Researcher: An arginine sits beside a proline and a tyrosine in one loop of this target, a GGDEF domain-containing protein from Pseudomonadota. The binder is an antibody Fv, numbered sequentially along each chain.

Target: MSNQRLERLAATDPLTGAGNRRHFLEHIGAEIARAKRTGALLSLLSLDLDHFKDINDSRGHSVGDEVLRAFVRKCLEAIRPYDSVARVGGEEFMVLLPGATLDAACAVAKRLRSTIEGTALDVDAQPSVRVTISVGVSELGRDGDTLDGLLNVADQRLYRAKHEGRNRVIAA

Starting binder: VH: QVQLVQSGAEVKKPGSSVKVSCKASGYKFNNFISNWVRQAPGQGLEWIGQIIALFGTANYNAKFQGRVTITVDKSTTTAYMELSSLRSEDTAVYFCAGPYNITPGDRKFYWGQGTTVTVSS VL: DIQMTQSPSSLSASVGDRVTITCKASQDIVNFVAWYQQKPGKAPKFLIYYASVRAWGVPDRFSGSGSGTDFTLTISSLQPEDFATYFCQQELYTPLTFGQGTKLEIK

The two are predicted to dock like this:
Amino acid sequence: MSNQRLERLAATDPLTGAGNRRHFLEHIGAEIARAKRTGALLSLLSLDLDHFKDINDSRGHSVGDEVLRAFVRKCLEAIRPYDSVARVGGEEFMVLLPGATLDAACAVAKRLRSTIEGTALDVDAQPSVRVTISVGVSELGRDGDTLDGLLNVADQRLYRAKHEGRNRVIAA
Amino acid sequence: QVQLVQSGAEVKKPGSSVKVSCKASGYKFNNFISNWVRQAPGQGLEWIGQIIALFGTANYNAKFQGRVTITVDKSTTTAYMELSSLRSEDTAVYFCAGPYNITPGDRKFYWGQGTTVTVSS
Amino acid sequence: DIQMTQSPSSLSASVGDRVTITCKASQDIVNFVAWYQQKPGKAPKFLIYYASVRAWGVPDRFSGSGSGTDFTLTISSLQPEDFATYFCQQELYTPLTFGQGTKLEIK
């Protein structure tokens, strides 16, 4: 097994190709340190797929897996070269946006939400699947100066998005 | 170290097609998002489309929809852009370019050297 | 499609000058602007993203600003190697679209 393959297996989720939780948290930590040294901006999205358990229960885990892959594909289409996406739970994702203001991060989140809502996902000759996402957004400085602080604010806003009716972005 | 090496210059007649290759080397090809951009002589840049190597699916600028196909070959770590029904207006330098942003920490945007395509009778 | 309109289309300046290039989007794109430098016969070089963030390895004499529809690239002290054409690009909506370019010539 090559060093490149070992590094990819240590850093990525094998289903979706997104970063894994461990590697992503290390990456955010490094980016926060860099942003503090340079005065640069940084924003974080915390995302969940709405009602994902229901999709697994009604359509099976194979369809659920295709939904996760399709979601990561849409993320990669929407983000910049220096941005990154990670899978941090079964249906939980994070997006790091180095250099992004809260407004730019909110625009990315709203575009993702709109694109996912508007896309019927094709799944192996079965009826297409539609899903929505809920998103919480945080910005370094405005919403905290530490990794734990930024994660906590983004997660709290994600929680509000889910309890205020899902299929929405909370940035304040 | 990432390198994007494109195929050589081509001279084509109107109505024919061209297929430009972009070989990616030095790292994880599945993480490559291959964008295609062209530049007509003395003009600005025009985005043609992109493909994400991991998924093998492409998105196209509507201007080129129906005439362009972007593909990848994972075994040779090469992306391709094929443009059909060529016209003189398609004379341009064609670039492949892309970031690695599937794996956290990749901060570079890479460009191929360009491929000159000349369409003349 | 979103039009990106650059000004000026060309300009001449001396080494040490401060130069400013502007770019106007046909609709609000927040700060989803990138700037590129292209020297004759070469591929473009990525300078700025998110309107103001320098890409890796870009000298700090290059700076970007703006939001909404109006964006600016500034070179604070022009160097001989800065002779090039500069392009802005919007990155919010597909198709990705570029400005027509600004050719910077050194007197």

Modeller: All the structures and outcomes here are model predictions, untested by experiment. That arginine is target R80, followed by P81 and Y82. Each round is compared with the parent sequence, the best design so far.

Researcher: Assess whether heavy K28S damages binding.

Modeller: It does; predicted binding suffers. This CDR-H1 lysine has no stable contact, and serine only grazes target E7, so the contacts leave the loss unexplained.

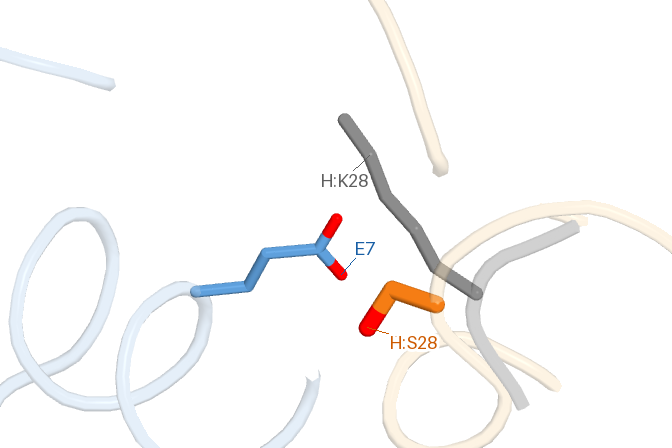
Heavy K28S near target E7, with the old side chain gray, the new one orange and the target blue. The close-ups each come from a single predicted structure, whose polar contacts are dashed; the text follows the consensus of the predictions, so the two can differ.

Researcher: Is binding worse or better with heavy Q50T and I52M?

Modeller: Far worse, as predicted. In CDR-H2, Q50 brushes target E77 and I52 rests on target L76. The variant cannot be placed reliably, and neither substitution can be singled out.

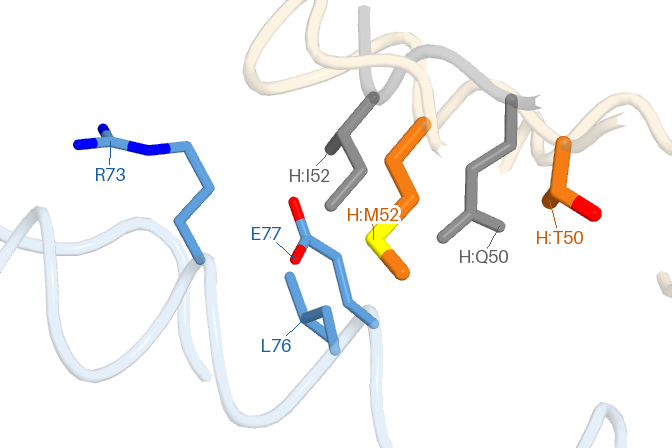
Heavy Q50T and I52M with target R73, L76 and E77.

Researcher: Where does heavy N101S stand against the parent sequence?

Modeller: Behind it in predicted binding. Neither side chain holds the target, though light F32 loses target A104. An indirect effect through CDR-H3 shape is possible.

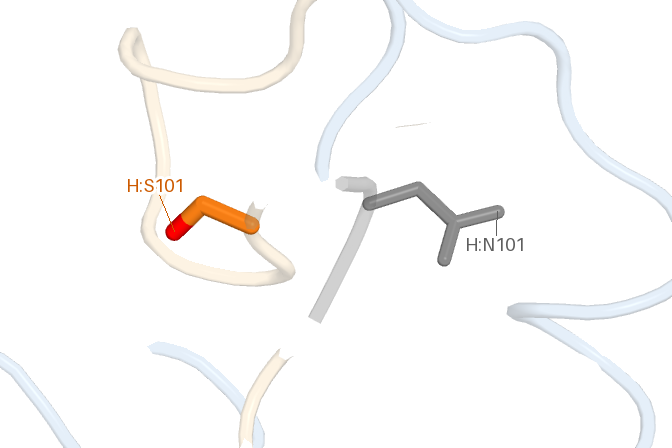
Heavy N101S, with no target residue close enough to draw.

Researcher: How does binding shift with heavy R107H and light F32Q?

Modeller: The prediction shifts downward. The histidine gains a hydrogen bond to target H27. The glutamine bonds to target R80 but abandons phenylalanine's contacts with target A104, A107 and V108, a nonpolar patch that may suit an amide poorly.

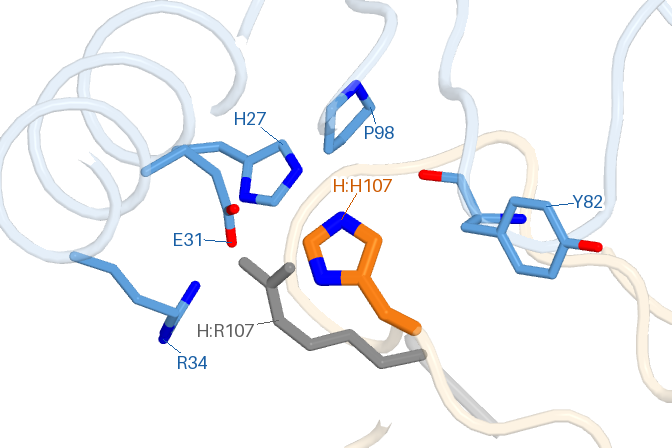
Heavy R107H with target H27, E31, R34 and Y82.

Researcher: Would I regret ordering heavy Q50H with N59R?

Modeller: Probably; predicted binding gets much worse. Heavy N59 hydrogen-bonds to target E77, with Q50 nearby. Arginine might seem a natural partner for that acid, but no dependable bound arrangement emerges.

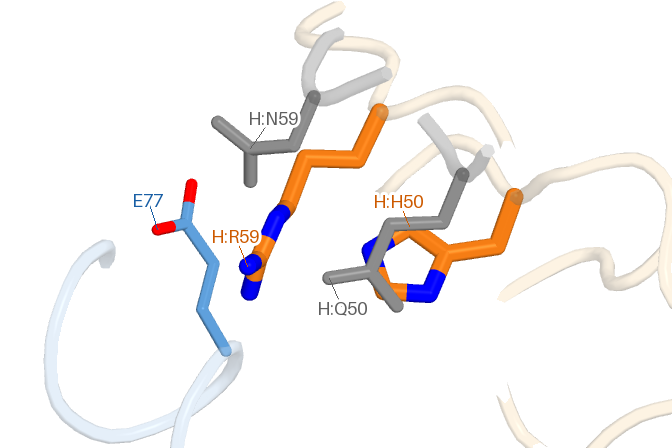
Heavy Q50H and N59R with target E77.

Researcher: Assess whether heavy R107G with light Y49F harms binding.

Modeller: It does, in the prediction. Framework position 49 still lies against target Y82 without its hydroxyl, and glycine, like arginine, only skims that loop. Added CDR-H3 flexibility could be the cost, though contacts don't settle it.

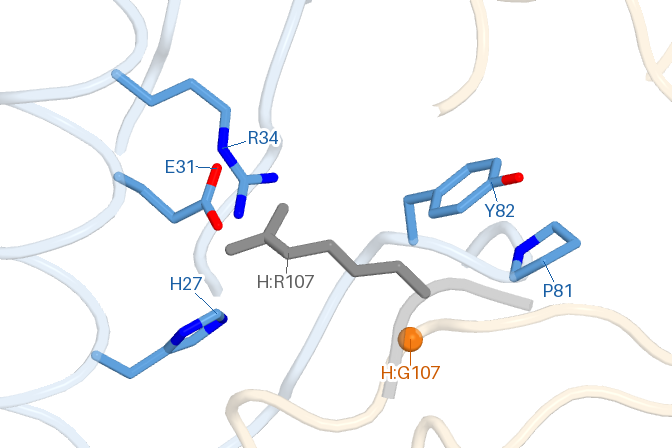
Heavy R107G with target H27, E31, R34, P81 and Y82.

Researcher: Worse or better with light F32I and A55V?

Modeller: Predicted binding is better, and both enter the parent sequence. Isoleucine keeps only target A104 of phenylalanine's four partners, and valine loosens contact with target Y82. Light V30 and L92 now reach target A107, so the smaller residue at 32 may let its neighbours settle closer.

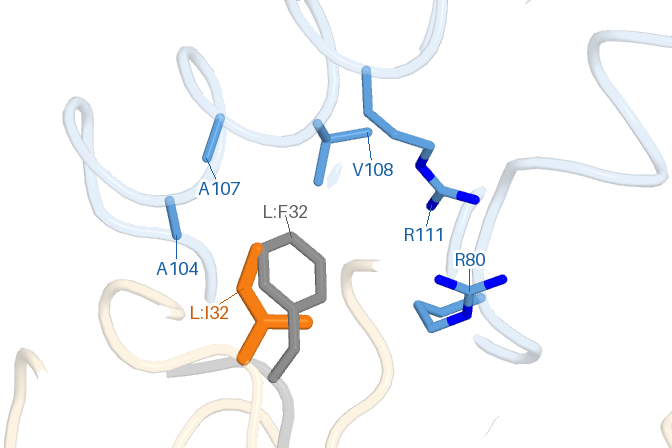
Light F32I with target R80, A104, A107, V108 and R111.

Researcher: Where does heavy T103I with light I32F and E91H stand?

Modeller: Far behind in predicted binding. Heavy I103 meets target T12, and light H91 adds a hydrogen bond to target R80. Phenylalanine recovers its old contacts while light V30 and L92 lose target A107, which suggests crowding without isolating a cause.

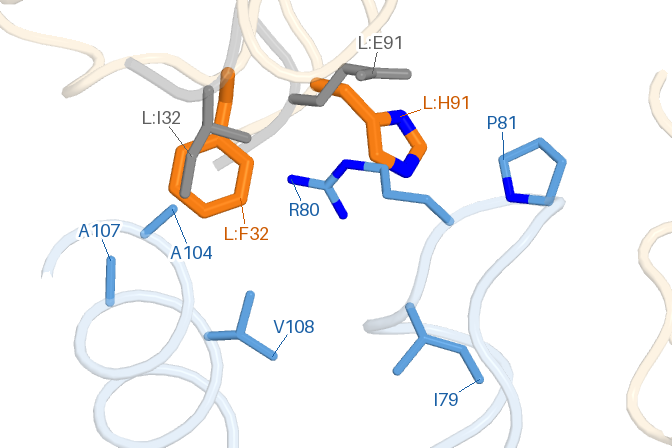
Light I32F and E91H with target R80, P81, A104, A107 and V108.

Researcher: How does binding shift with heavy N30D, N31H and P104K?

Modeller: Upward in the prediction, so all three carry forward. The CDR-H1 pair remains peripheral. Lysine gives up proline's contacts with target F24 and S84, keeps H23 and H27, and bonds to H27 through its backbone. Heavy D106 gains a backbone bond with target P81. Removing proline may let CDR-H3 reseat, but the credit is shared.

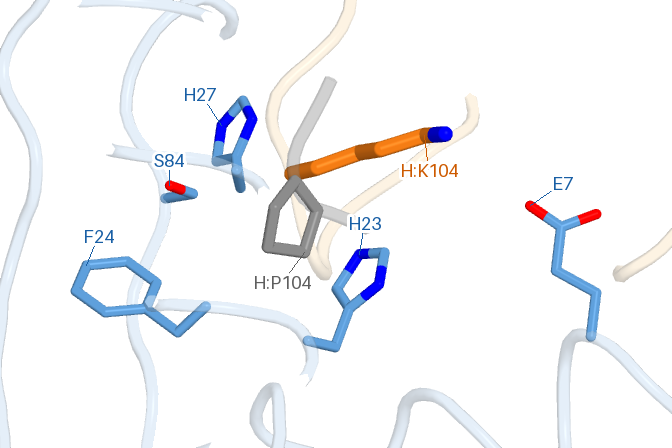
Heavy P104K with target H23, F24, H27 and S84.

Researcher: Would I regret light L92A with L96I?

Modeller: Probably; modelled binding falls sharply. Alanine keeps the backbone bond to target R111 but loses leucine's packing against target A107 and R111. Position 96 has no lasting contact either way, so the missing leucine is the likelier cause.

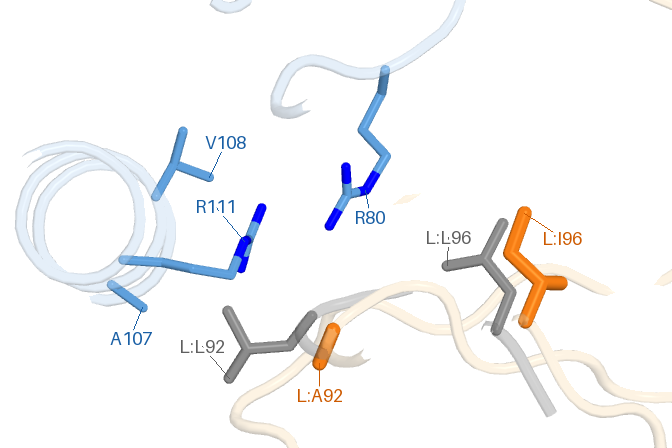
Light L92A and L96I with target R80, A107, V108 and R111.

Researcher: Assess whether heavy I102V with light I32F damages binding.

Modeller: It does, severely, by prediction. Valine, one carbon shorter, no longer reaches target L76. Phenylalanine adds target A107 and V108, but heavy K104 lets go of target H27. Either substitution could be responsible.

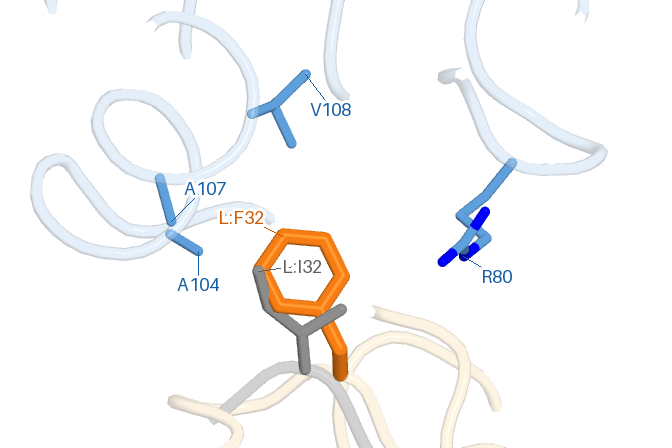
Light I32F with target R80, A104, A107 and V108.

Researcher: Worse or better with heavy I33Y, P99M and F109W?

Modeller: Much worse in the model. Tyrosine moves onto target P81, tryptophan extends from P81 to Y82, and methionine loses proline's snug fit against P81. Heavy K104 and D106 lose their backbone bonds, so the added bulk may displace CDR-H3.

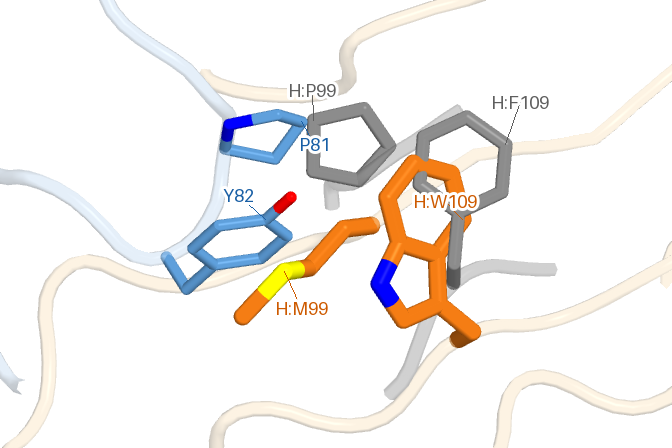
Heavy P99M and F109W with target P81 and Y82.

Researcher: Where does light L92D alone stand?

Modeller: Far behind in predicted binding. Aspartate forms a salt bridge with target R111 but surrenders leucine's packing on A107 and R111. An exposed charge pair apparently cannot repay the lost nonpolar contact.

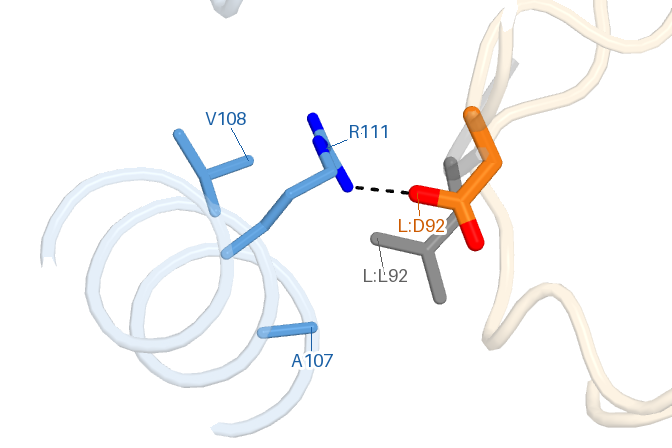
Light L92D with target A107, V108 and R111.

Researcher: How does binding shift with heavy I102V and T103I plus light I32F?

Modeller: Steeply downward, as computed. Valine again loses target L76, heavy I103 leaves threonine's place against target G19, and phenylalanine trades target A104 for V108. Heavy R107 also loses a salt bridge with target E31. The causes cannot be separated.

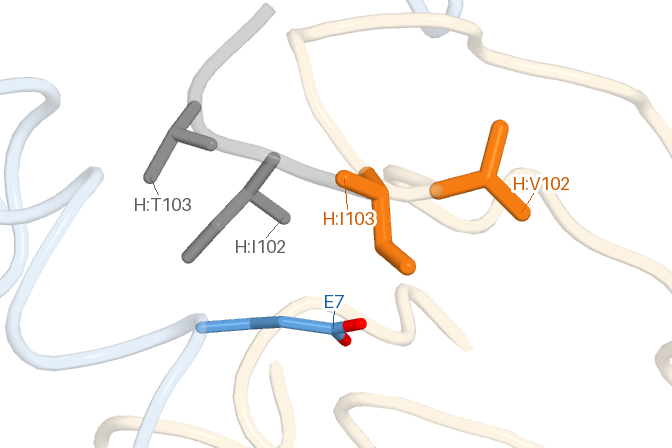
Heavy I102V and T103I with target E7.

Researcher: Would I regret light E91H alone?

Modeller: No, predicted binding improves, and it joins the parent sequence. Glutamate's salt bridge with target R80 goes, but histidine lies against both R80 and P81 and bonds to R80 through its backbone. Fitting this loop seems to matter more than matching its charge. The earlier loss involving this substitution probably came from its companions.

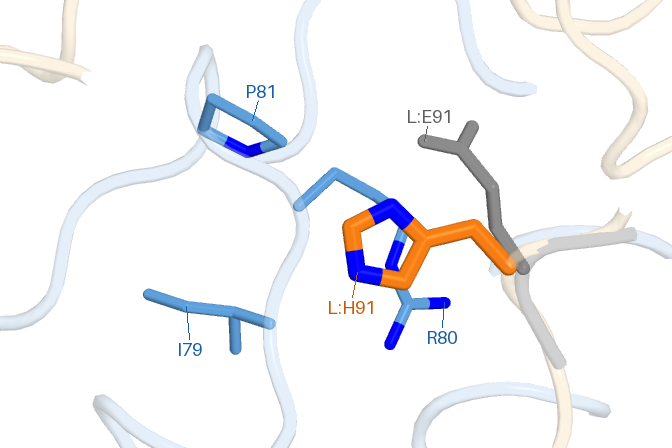
Light E91H with target I79, R80 and P81.

Researcher: Assess whether heavy T57S with light L92D hurts binding.

Modeller: It does; predicted binding suffers badly. Serine, like threonine, just brushes target R73. Aspartate now pairs with both target R80 and R111, yet loses A107, and heavy K104 leaves target H27. Even two salt bridges seem a poor replacement for leucine.

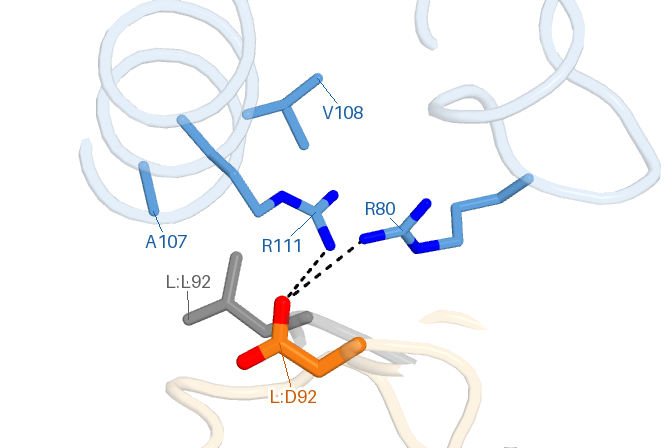
Light L92D with target R80, A107, V108 and R111.

Researcher: Worse or better with heavy D106K and light V53T?

Modeller: The prediction is far worse. Heavy 106 loses its backbone bond with target P81, light 53 loses a faint contact with target G99, and the antibody binds in a different pose. The charge reversal may disturb CDR-H3, but it is not tested alone.

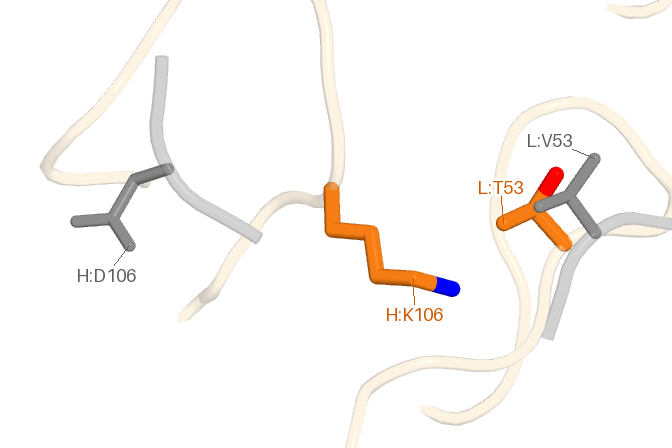
Heavy D106K and light V53T, with no target residue close enough to draw.

Researcher: Which design is best overall?

Modeller: The one carrying heavy N30D, N31H and P104K with light F32I, A55V and E91H. Its predicted binding is far better than the start's, and its modelled interface is confident.

Final binder: VH: QVQLVQSGAEVKKPGSSVKVSCKASGYKFDHFISNWVRQAPGQGLEWIGQIIALFGTANYNAKFQGRVTITVDKSTTTAYMELSSLRSEDTAVYFCAGPYNITKGDRKFYWGQGTTVTVSS VL: DIQMTQSPSSLSASVGDRVTITCKASQDIVNIVAWYQQKPGKAPKFLIYYASVRVWGVPDRFSGSGSGTDFTLTISSLQPEDFATYFCQQHLYTPLTFGQGTKLEIK

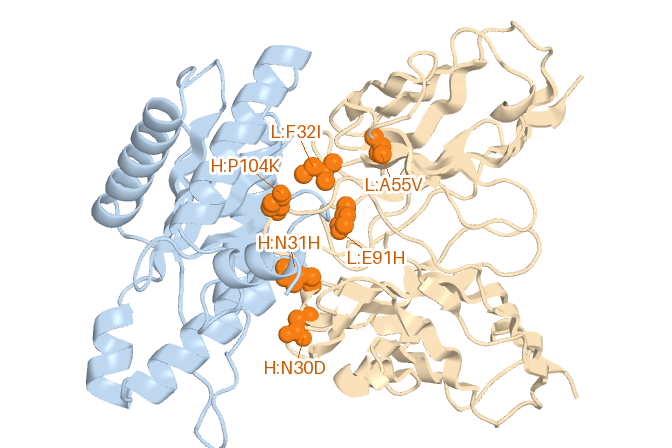
The final complex, target pale blue and binder pale orange, with substituted side chains as orange spheres.

Researcher: What does this target want from a binder?

Modeller: The predictions favor close packing around target R80, P81 and Y82: histidine at light 91, aromatics at light 46, 49 and 50, and heavy P99 and F109 against P81. Along the helix bearing target A104, A107 and R111, they favor aliphatic residues, with leucine at light 92 and probably isoleucine over phenylalanine at light 32.

On the heavy side, the best design covers target L76 with I52 and I102, and lays F55 against target R69, V72 and R73. Heavy K104 and D106 supply backbone bonds to target H27 and P81, while heavy R107 pairs with target E31.

The predictions discourage trading light L92 for a salt bridge. With less certainty, since those substitutions come in groups, they also discourage shortening heavy I102, adding heavy-chain bulk around target P81, reversing the charge at heavy 106, or remodelling CDR-H2 near target L76 and E77.